The starting design is a nanobody set against a stretch of helix, loop and strand on its target, an EthD domain-containing protein from Alphaproteobacteria.

Target sequence: MSASYIVRYHGTAPDPTAFVDHYRNSHAPILQRFPGIGSLVLHKGADFTDPFPVNPGGNLLIAEMTFDDLPSLNAALASSARADARDDFREFPAFDGEVTHQAFVSERLF

Starting nanobody: QVQLQESGGGLVQPGGSLRLSCAASGTSVELLQLGWYRQAPGKERELVASINGRGEIYYAESVEGRFTISRDNVKNTLYLQMNSLKPEDTAMYYCRDVEYNSWGQGTQVTVSS

Computed backbone of the complex, before any changes:
Amino acid sequence: MSASYIVRYHGTAPDPTAFVDHYRNSHAPILQRFPGIGSLVLHKGADFTDPFPVNPGGNLLIAEMTFDDLPSLNAALASSARADARDDFREFPAFDGEVTHQAFVSERLF
Amino acid sequence: QVQLQESGGGLVQPGGSLRLSCAASGTSVELLQLGWYRQAPGKERELVASINGRGEIYYAESVEGRFTISRDNVKNTLYLQMNSLKPEDTAMYYCRDVEYNSWGQGTQVTVSS
């Protein structure tokens, strides 16, 4: 099984384009230096049509990073690149919401 | 862990001024993305002003031109200078750090005619 580190930006940004541009142009290159990182996918909130009633999410962005296993994920979080990523949080444009971090052990079912 | 303490609220007449302070401990204010938020009774919390690590400043439209955010790295304190206060500015004001999701206890601002 692989491991995923998921960061959720739940809320709104006054300038969502500038927020995503900072992520893409400044934050993502730092994340690319995480030892053992396999991929980074940036999920941008999107409108969708579901014929059934659902409770829509409230995330501006979800960042999904993949690693071979949980030990590799933990080693990346202990790295100097991780410290640089934490330092970059202060450089983001304004955000009205919460940022959460969670690790997952992932199983591909199909 | 980051701790934040607000002060400087009070009762003021419309058109008056107040300066709010947010003393930080646990880290330097220049290493944080800090903001002032407010919550009026029965309303959702709203972002009023913020300043990032590069010194880039955001103001909500409702306060732009009237409020000024600043930080003093020596005193490790965030400020909100509030001028031309209106009754609509009546709220509990909080300082917050987005990265650590740390909130102060709040300071009440009441603007009454």

Residues are numbered sequentially along each chain, without an antibody numbering scheme. All structures and binding outcomes here are computed, not measured.

In the binder's CDR1, L31 and Q33 rest on target R90, and Q33 hydrogen-bonds to the backbone of target F92 and P93. In CDR2, N52, G53 and R54 hold the end of the helix at target R90 and E91, while Y58 lies against target P14 and A94. Framework residues Y37 and L47 meet target F95 and D96. In CDR3, R96 bonds to the backbone of target G97, and E99 forms a salt bridge with target R86.

Each round mutates the parent sequence, meaning the best design so far, and is judged against it.

## Round 1: E30→D/L31→Q/Y58→I

For E30→D/L31→Q/Y58→I, the predicted binding outlook is negative. In the parent, E30 grazes target R90, L31 leans on it, and Y58 covers target P14 and A94. The variant cannot be placed reliably, so its contacts are unknown. Trading a broad ring for isoleucine could cost nonpolar contact, but the effects of the three mutations cannot be separated. The parent stays.

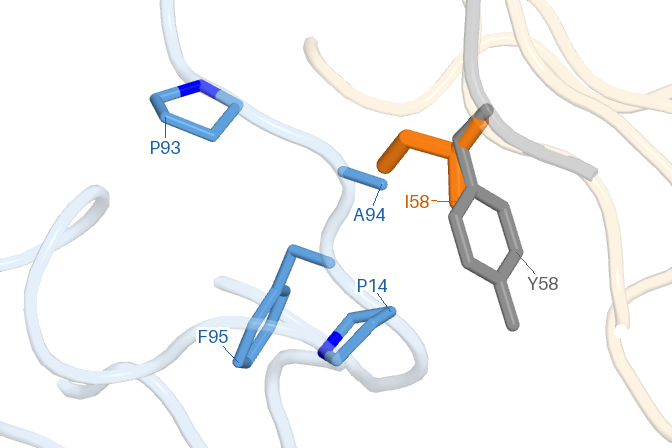
Y58→I near target P14, P93, A94 and F95, overlaid on the parent's pose, with the old side chain gray, the new one orange and target residues blue. In every panel, a dashed line is a polar contact in that particular model; some don't hold up in repeat predictions, and the text doesn't count them.

## Round 2: N101→P

N101→P is predicted to make the binder bind much worse. N101, in CDR3, only brushes target E98, so lost contact explains little, and the variant has no dependable pose. Proline restricts the backbone and removes its amide hydrogen, which may disturb the loop here. The mutation is dropped.

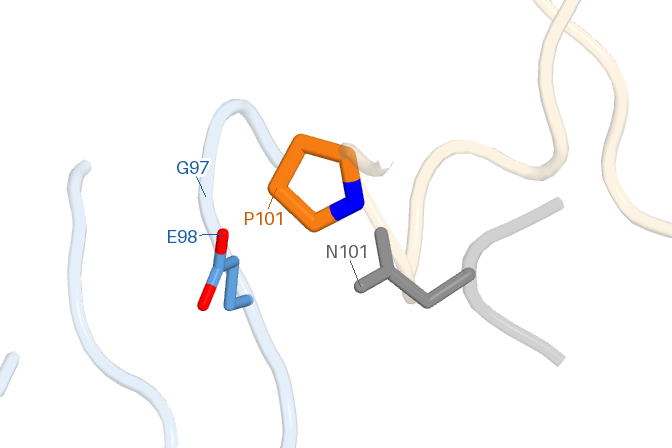
N101→P beside target G97 and E98, superimposed on the parent's pose.

## Round 3: Q33→I/E99→D

Versus the parent sequence, Q33→I/E99→D is probably a far weaker binder. No trustworthy pose emerges, but the chemistry suggests two costs. Isoleucine cannot make the side-chain hydrogen bonds that Q33 offers the backbone of target F92 and P93. Aspartate keeps the charge of E99 but has less reach toward target R86 and F89. Neither mutation is kept.

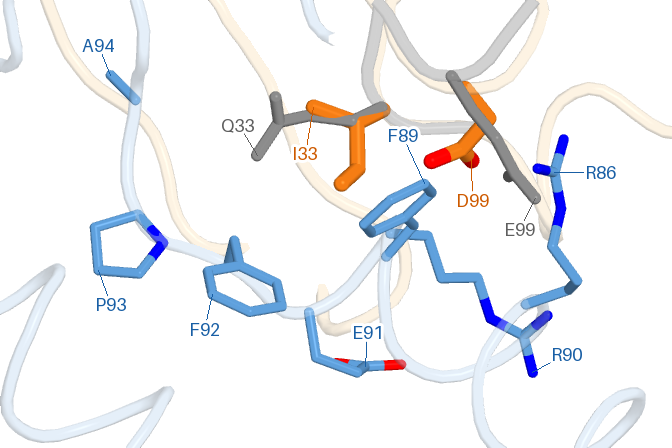
Q33→I/E99→D placed on the parent's pose, among target R86, F89, R90, F92 and P93.

## Round 4: N52→F

The binder bearing N52→F is predicted to underperform the parent by a wide margin. N52 hydrogen-bonds to the backbone of target E91. Phenylalanine cannot make that bond and needs much more room, and the variant's placement is uncertain. This lone mutation suggests that the position suits a compact polar side chain, and N52 stays.

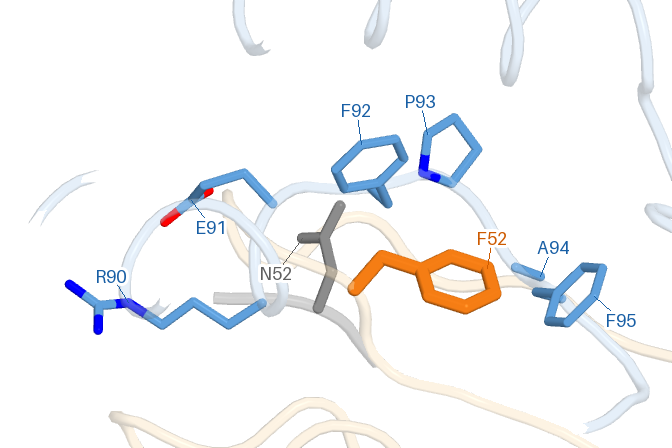
N52→F against target R90 through F95, overlaid on the parent's pose.

## Round 5: S50→V

It would seem that S50→V leaves predicted affinity much lower. S50, in CDR2, makes only glancing contact with target A94, and the variant yields no reliable pose, so contacts do not explain the drop. Branched valine may crowd its neighbors, or the serine hydroxyl may support the binder's own structure. Serine is retained.

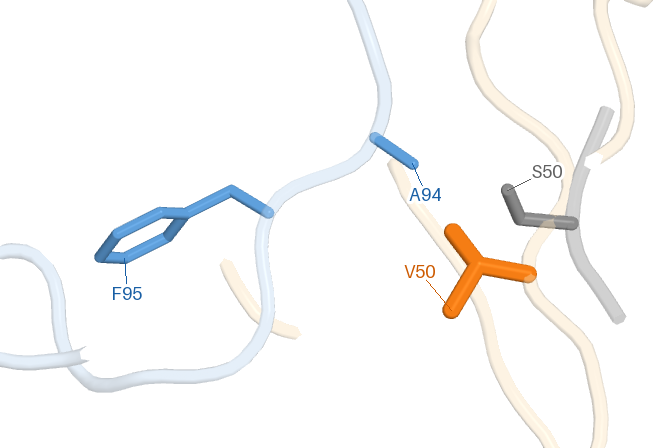
S50→V next to target A94 and F95.

## Round 6: R54→Y/N101→D

As far as binding goes, R54→Y/N101→D is predicted to be strongly detrimental. R54 hydrogen-bonds to target H22 and engages target E91 through hydrogen bonds, packing and a salt bridge. Tyrosine removes a positive charge near that glutamate, while D101 adds a negative one near target E98. Either could be unfavorable, though the variant has no settled pose to check. The parent is unchanged.

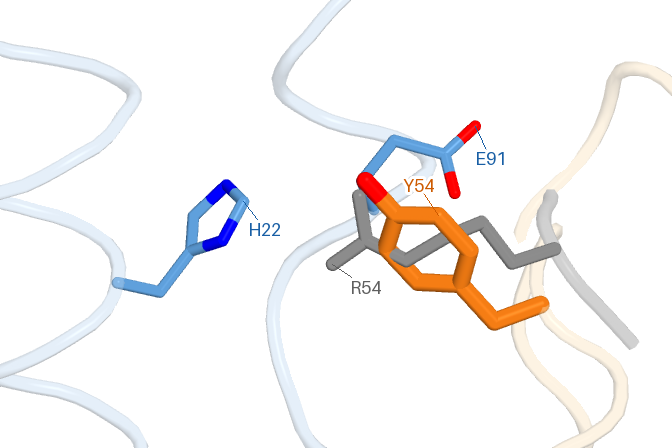
R54→Y with target H22 and E91.

## Round 7: G53→V/Y58→N

For G53→V/Y58→N, the computed outlook is strongly negative, and the pair is discarded. G53 makes a backbone-to-backbone hydrogen bond with target R90, which valine, branching close to the main chain, might strain. Asparagine offers little to replace the ring of Y58 over target P14 and A94. With no credible pose and two mutations, this does not show that position 53 needs glycine.

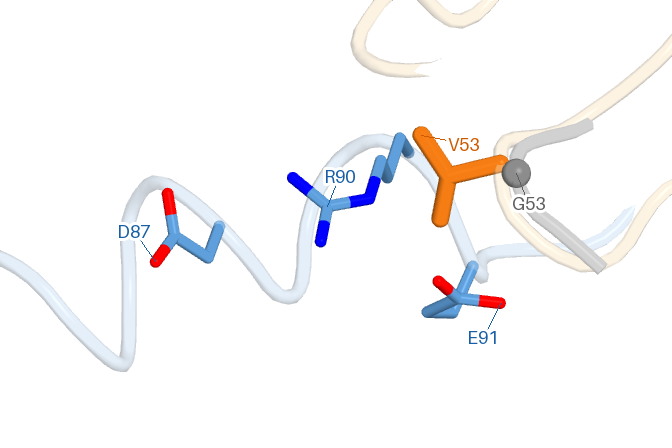
G53→V near target D87, R90 and E91, set onto the parent's pose.

## Round 8: L31→K/V98→R

L31→K/V98→R is expected to make binding much worse. In the parent, L31 rests on target R90, so a lysine there could meet charge repulsion. V98 lightly touches target F95 and V99, a nonpolar spot that may suit a long, charged arginine poorly. The variant cannot be positioned with confidence, leaving both explanations tentative, and it is set aside.

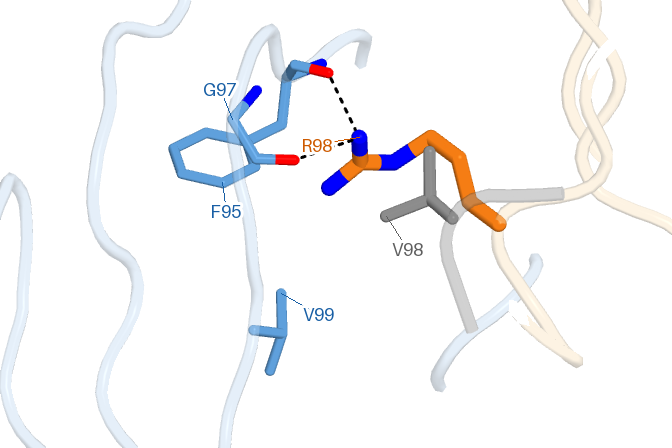
V98→R beside target F95, G97 and V99.

## Round 9: R54→K/E99→F

Versus the parent, R54→K/E99→F is predicted to be a far stronger binder. E99 lies on target R86 and F89 and pairs with the arginine's charge. F99 gives up that salt bridge and nestles among target Y9, F89, F92 and V99. K54 still rests on target E91 but loses the polar bonds that R54 makes to it and to target H22. Elsewhere, binder R96 gains a salt bridge with target E98, and binder V98 settles against target F95.

Burying a ring in a largely aromatic pocket is the likeliest source of the gain, although neither mutation is tested alone. This variant becomes the parent sequence.

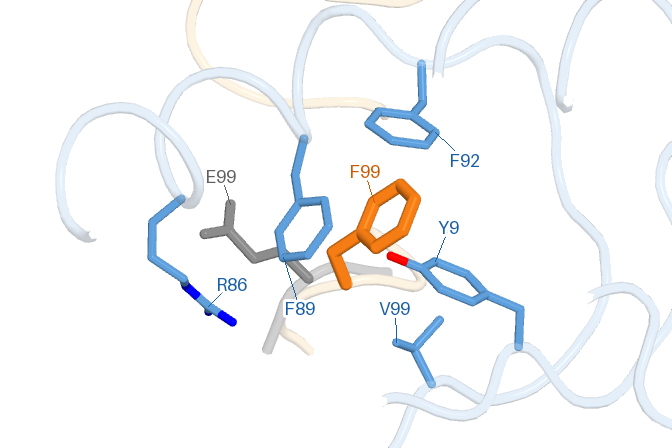
E99→F among target Y9, R86, F89, F92 and V99.

## Round 10: Y58→E/R96→V

The binder bearing Y58→E/R96→V is predicted to fall far short of the new parent. Glutamate puts a charge where Y58 covers nonpolar target P14 and A94. Valine can supply neither the hydrogen bond from R96 to the backbone of target G97 nor its salt bridge with target E98. Either loss could matter, and no reliable pose is available. Both mutations are dropped.

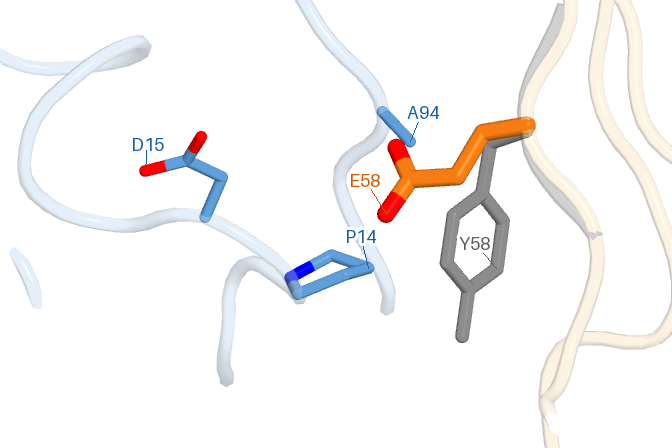
Y58→E near target P14, D15 and A94, superimposed on the parent's pose.

## Round 11: V98→P

It would seem that V98→P leaves predicted affinity higher. Valine and proline both sit against target F95, so the contacts do not account for the difference. Proline may stiffen CDR3 in a shape that presents the neighboring F99 to its pocket. The contrast with round 2 suggests that proline's value depends on the local backbone. P98 is carried forward.

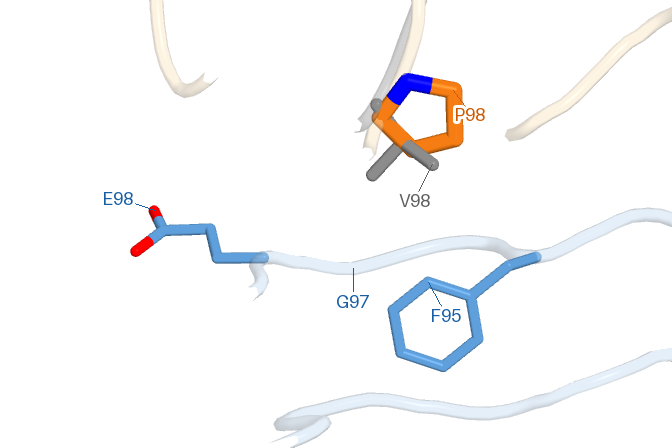
V98→P with target F95, G97 and E98.

## Round 12: L31→E/Q33→N/G53→R

As far as binding goes, L31→E/Q33→N/G53→R is predicted to be beneficial. R53 keeps the backbone hydrogen bond that glycine makes to target R90, packs along target R90 and E91, and forms salt bridges with target D87 and E91. These acids may offset its closeness to the positive R90.

N33 still rests on target R90, but its hydrogen bonds go to the backbone of target F89 and F92, where Q33 reaches F92 and P93. E31 only skims target R90, so leucine's packing there appears dispensable in this combination. Binder F99 also gains contact with target F95. Credit cannot be divided among the mutations, and all three enter the parent sequence.

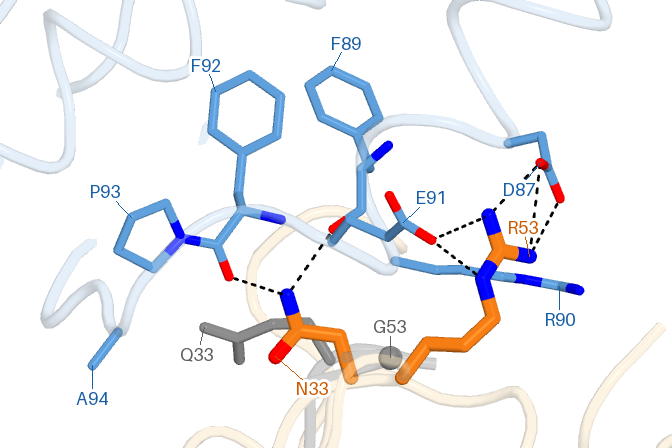
Q33→N/G53→R along target D87, F89, R90, E91, F92 and P93.

## Round 13: R53→L

For R53→L, the predicted binding outlook is negative. Leucine preserves the backbone bond to target R90 and the packing on target R90 and E91, but loses the salt bridges to target D87 and E91. Because this mutation stands alone, it suggests that arginine's charged head is worth more than any repulsion from R90. R53 stays.

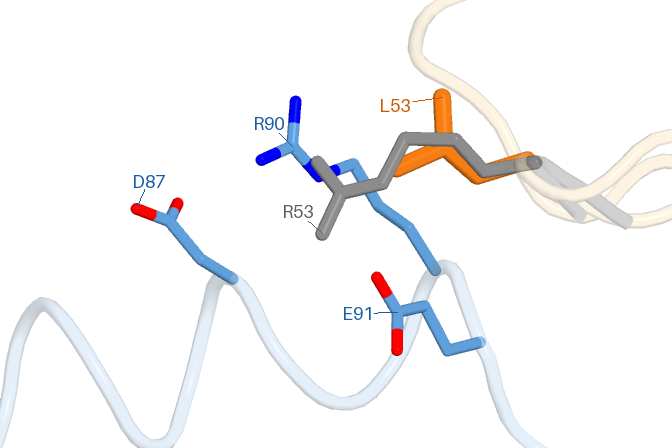
R53→L facing target D87, R90 and E91.

## Round 14: R53→K/Y100→S

R53→K/Y100→S is predicted to make the binder bind much worse. K53 keeps the backbone bond and packing, yet forms no salt bridge with target D87 or E91 and remains near the like charge of target R90. Arginine's broader head may span the acids better. In CDR3, the parent's Y100 hydrogen-bonds to the backbone of target R86, whereas the short S100 has no lasting target contact. Both losses may contribute, and the parent is retained.

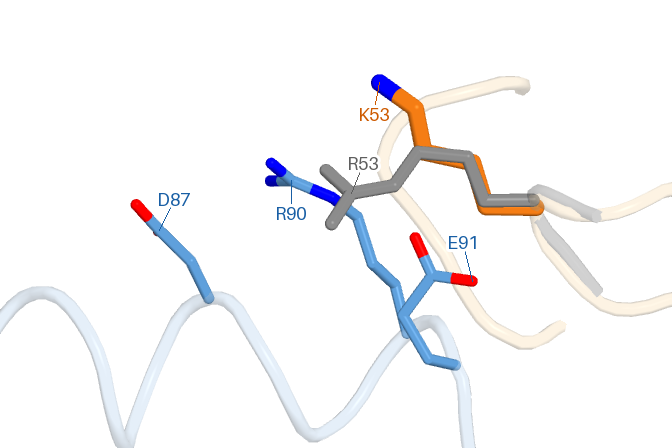
R53→K beside target D87, R90 and E91.

## Round 15: R53→N/Y58→L/Y100→Q

Versus the parent, R53→N/Y58→L/Y100→Q is probably a much weaker binder. Asparagine has no charge to pair with target D87 and E91, leucine lacks the flat face that Y58 lays on target P14 and A94, and glutamine may not reach the backbone of target R86. These are inferences from the parent, since the variant's pose is unresolved. None is kept.

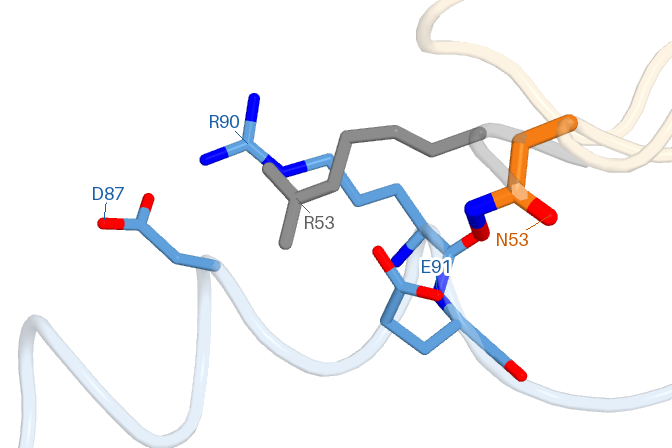
R53→N near target D87, R90 and E91, overlaid on the parent's pose.

## Round 16: R53→Y/F99→M/Y100→F

The binder bearing R53→Y/F99→M/Y100→F is predicted to underperform the parent badly, and it has no dependable pose. The parent's F99 is enclosed by target Y9, F19, F89, F92, F95 and V99, a pocket that flexible methionine may fill less well. Y53 lacks the charge for target D87 and E91, and F100 lacks the hydroxyl that presumably bonds to the backbone of target R86. No single cause can be picked out, and the parent stands.

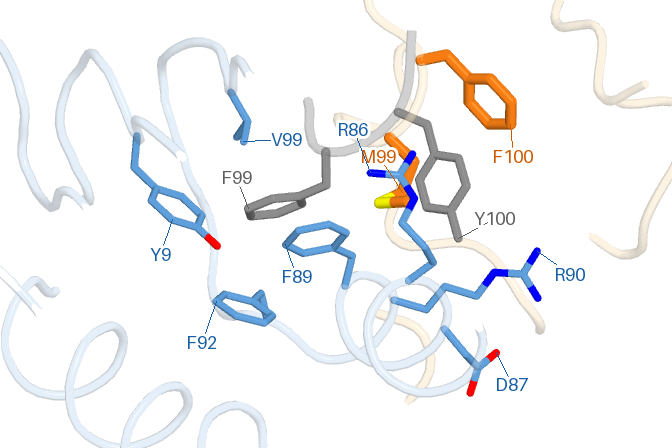
F99→M/Y100→F placed on the parent's pose, with target Y9, R86, F89, F92 and V99 among the surrounding residues.

## What the target asks of a binder

The best design overall comes from round 12 and carries L31→E/Q33→N/G53→R/R54→K/V98→P/E99→F. It is predicted to bind far better than the start, with a confidently modelled interface.

Final nanobody: QVQLQESGGGLVQPGGSLRLSCAASGTSVEELNLGWYRQAPGKERELVASINRKGEIYYAESVEGRFTISRDNVKNTLYLQMNSLKPEDTAMYYCRDPFYNSWGQGTQVTVSS

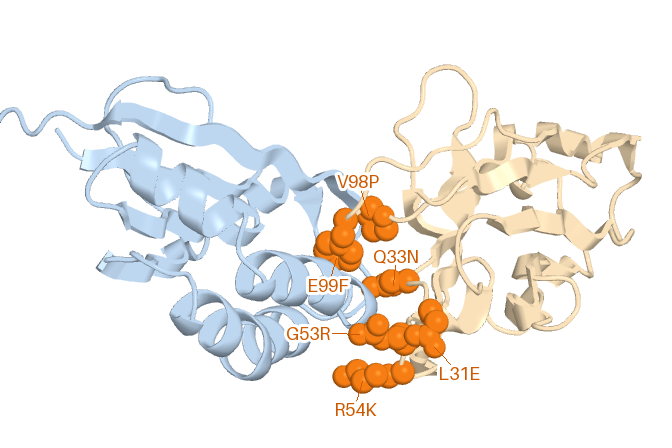
The final complex, with the target pale blue, the binder pale orange and side chains that differ from the start as orange spheres.

The predictions favor an aromatic ring at binder position 99, filling the pocket around target Y9, F89 and F92, with proline at 98 against target F95. At 53 they favor arginine, which pairs with target D87 and E91. Single mutations support the choices at 53 and 98, while F99 arrives together with K54.

Around these anchors, the favored design offers hydrogen bonds to the target's backbone from N33, Y37, N52, R96 and Y100. It also lays L47 on target D96, K54 on target E91, and Y58 on target P14 and A94. Every replacement of Y58 fares worse in the predictions, though always alongside other mutations.

The predictions argue most directly against valine at binder position 50, phenylalanine at 52, leucine in place of R53 and proline at 101. More tentatively, they discourage removing hydrogen-bonding groups at 33, 96 or 100, and adding a positive charge near target R90 without an acid to pair with it.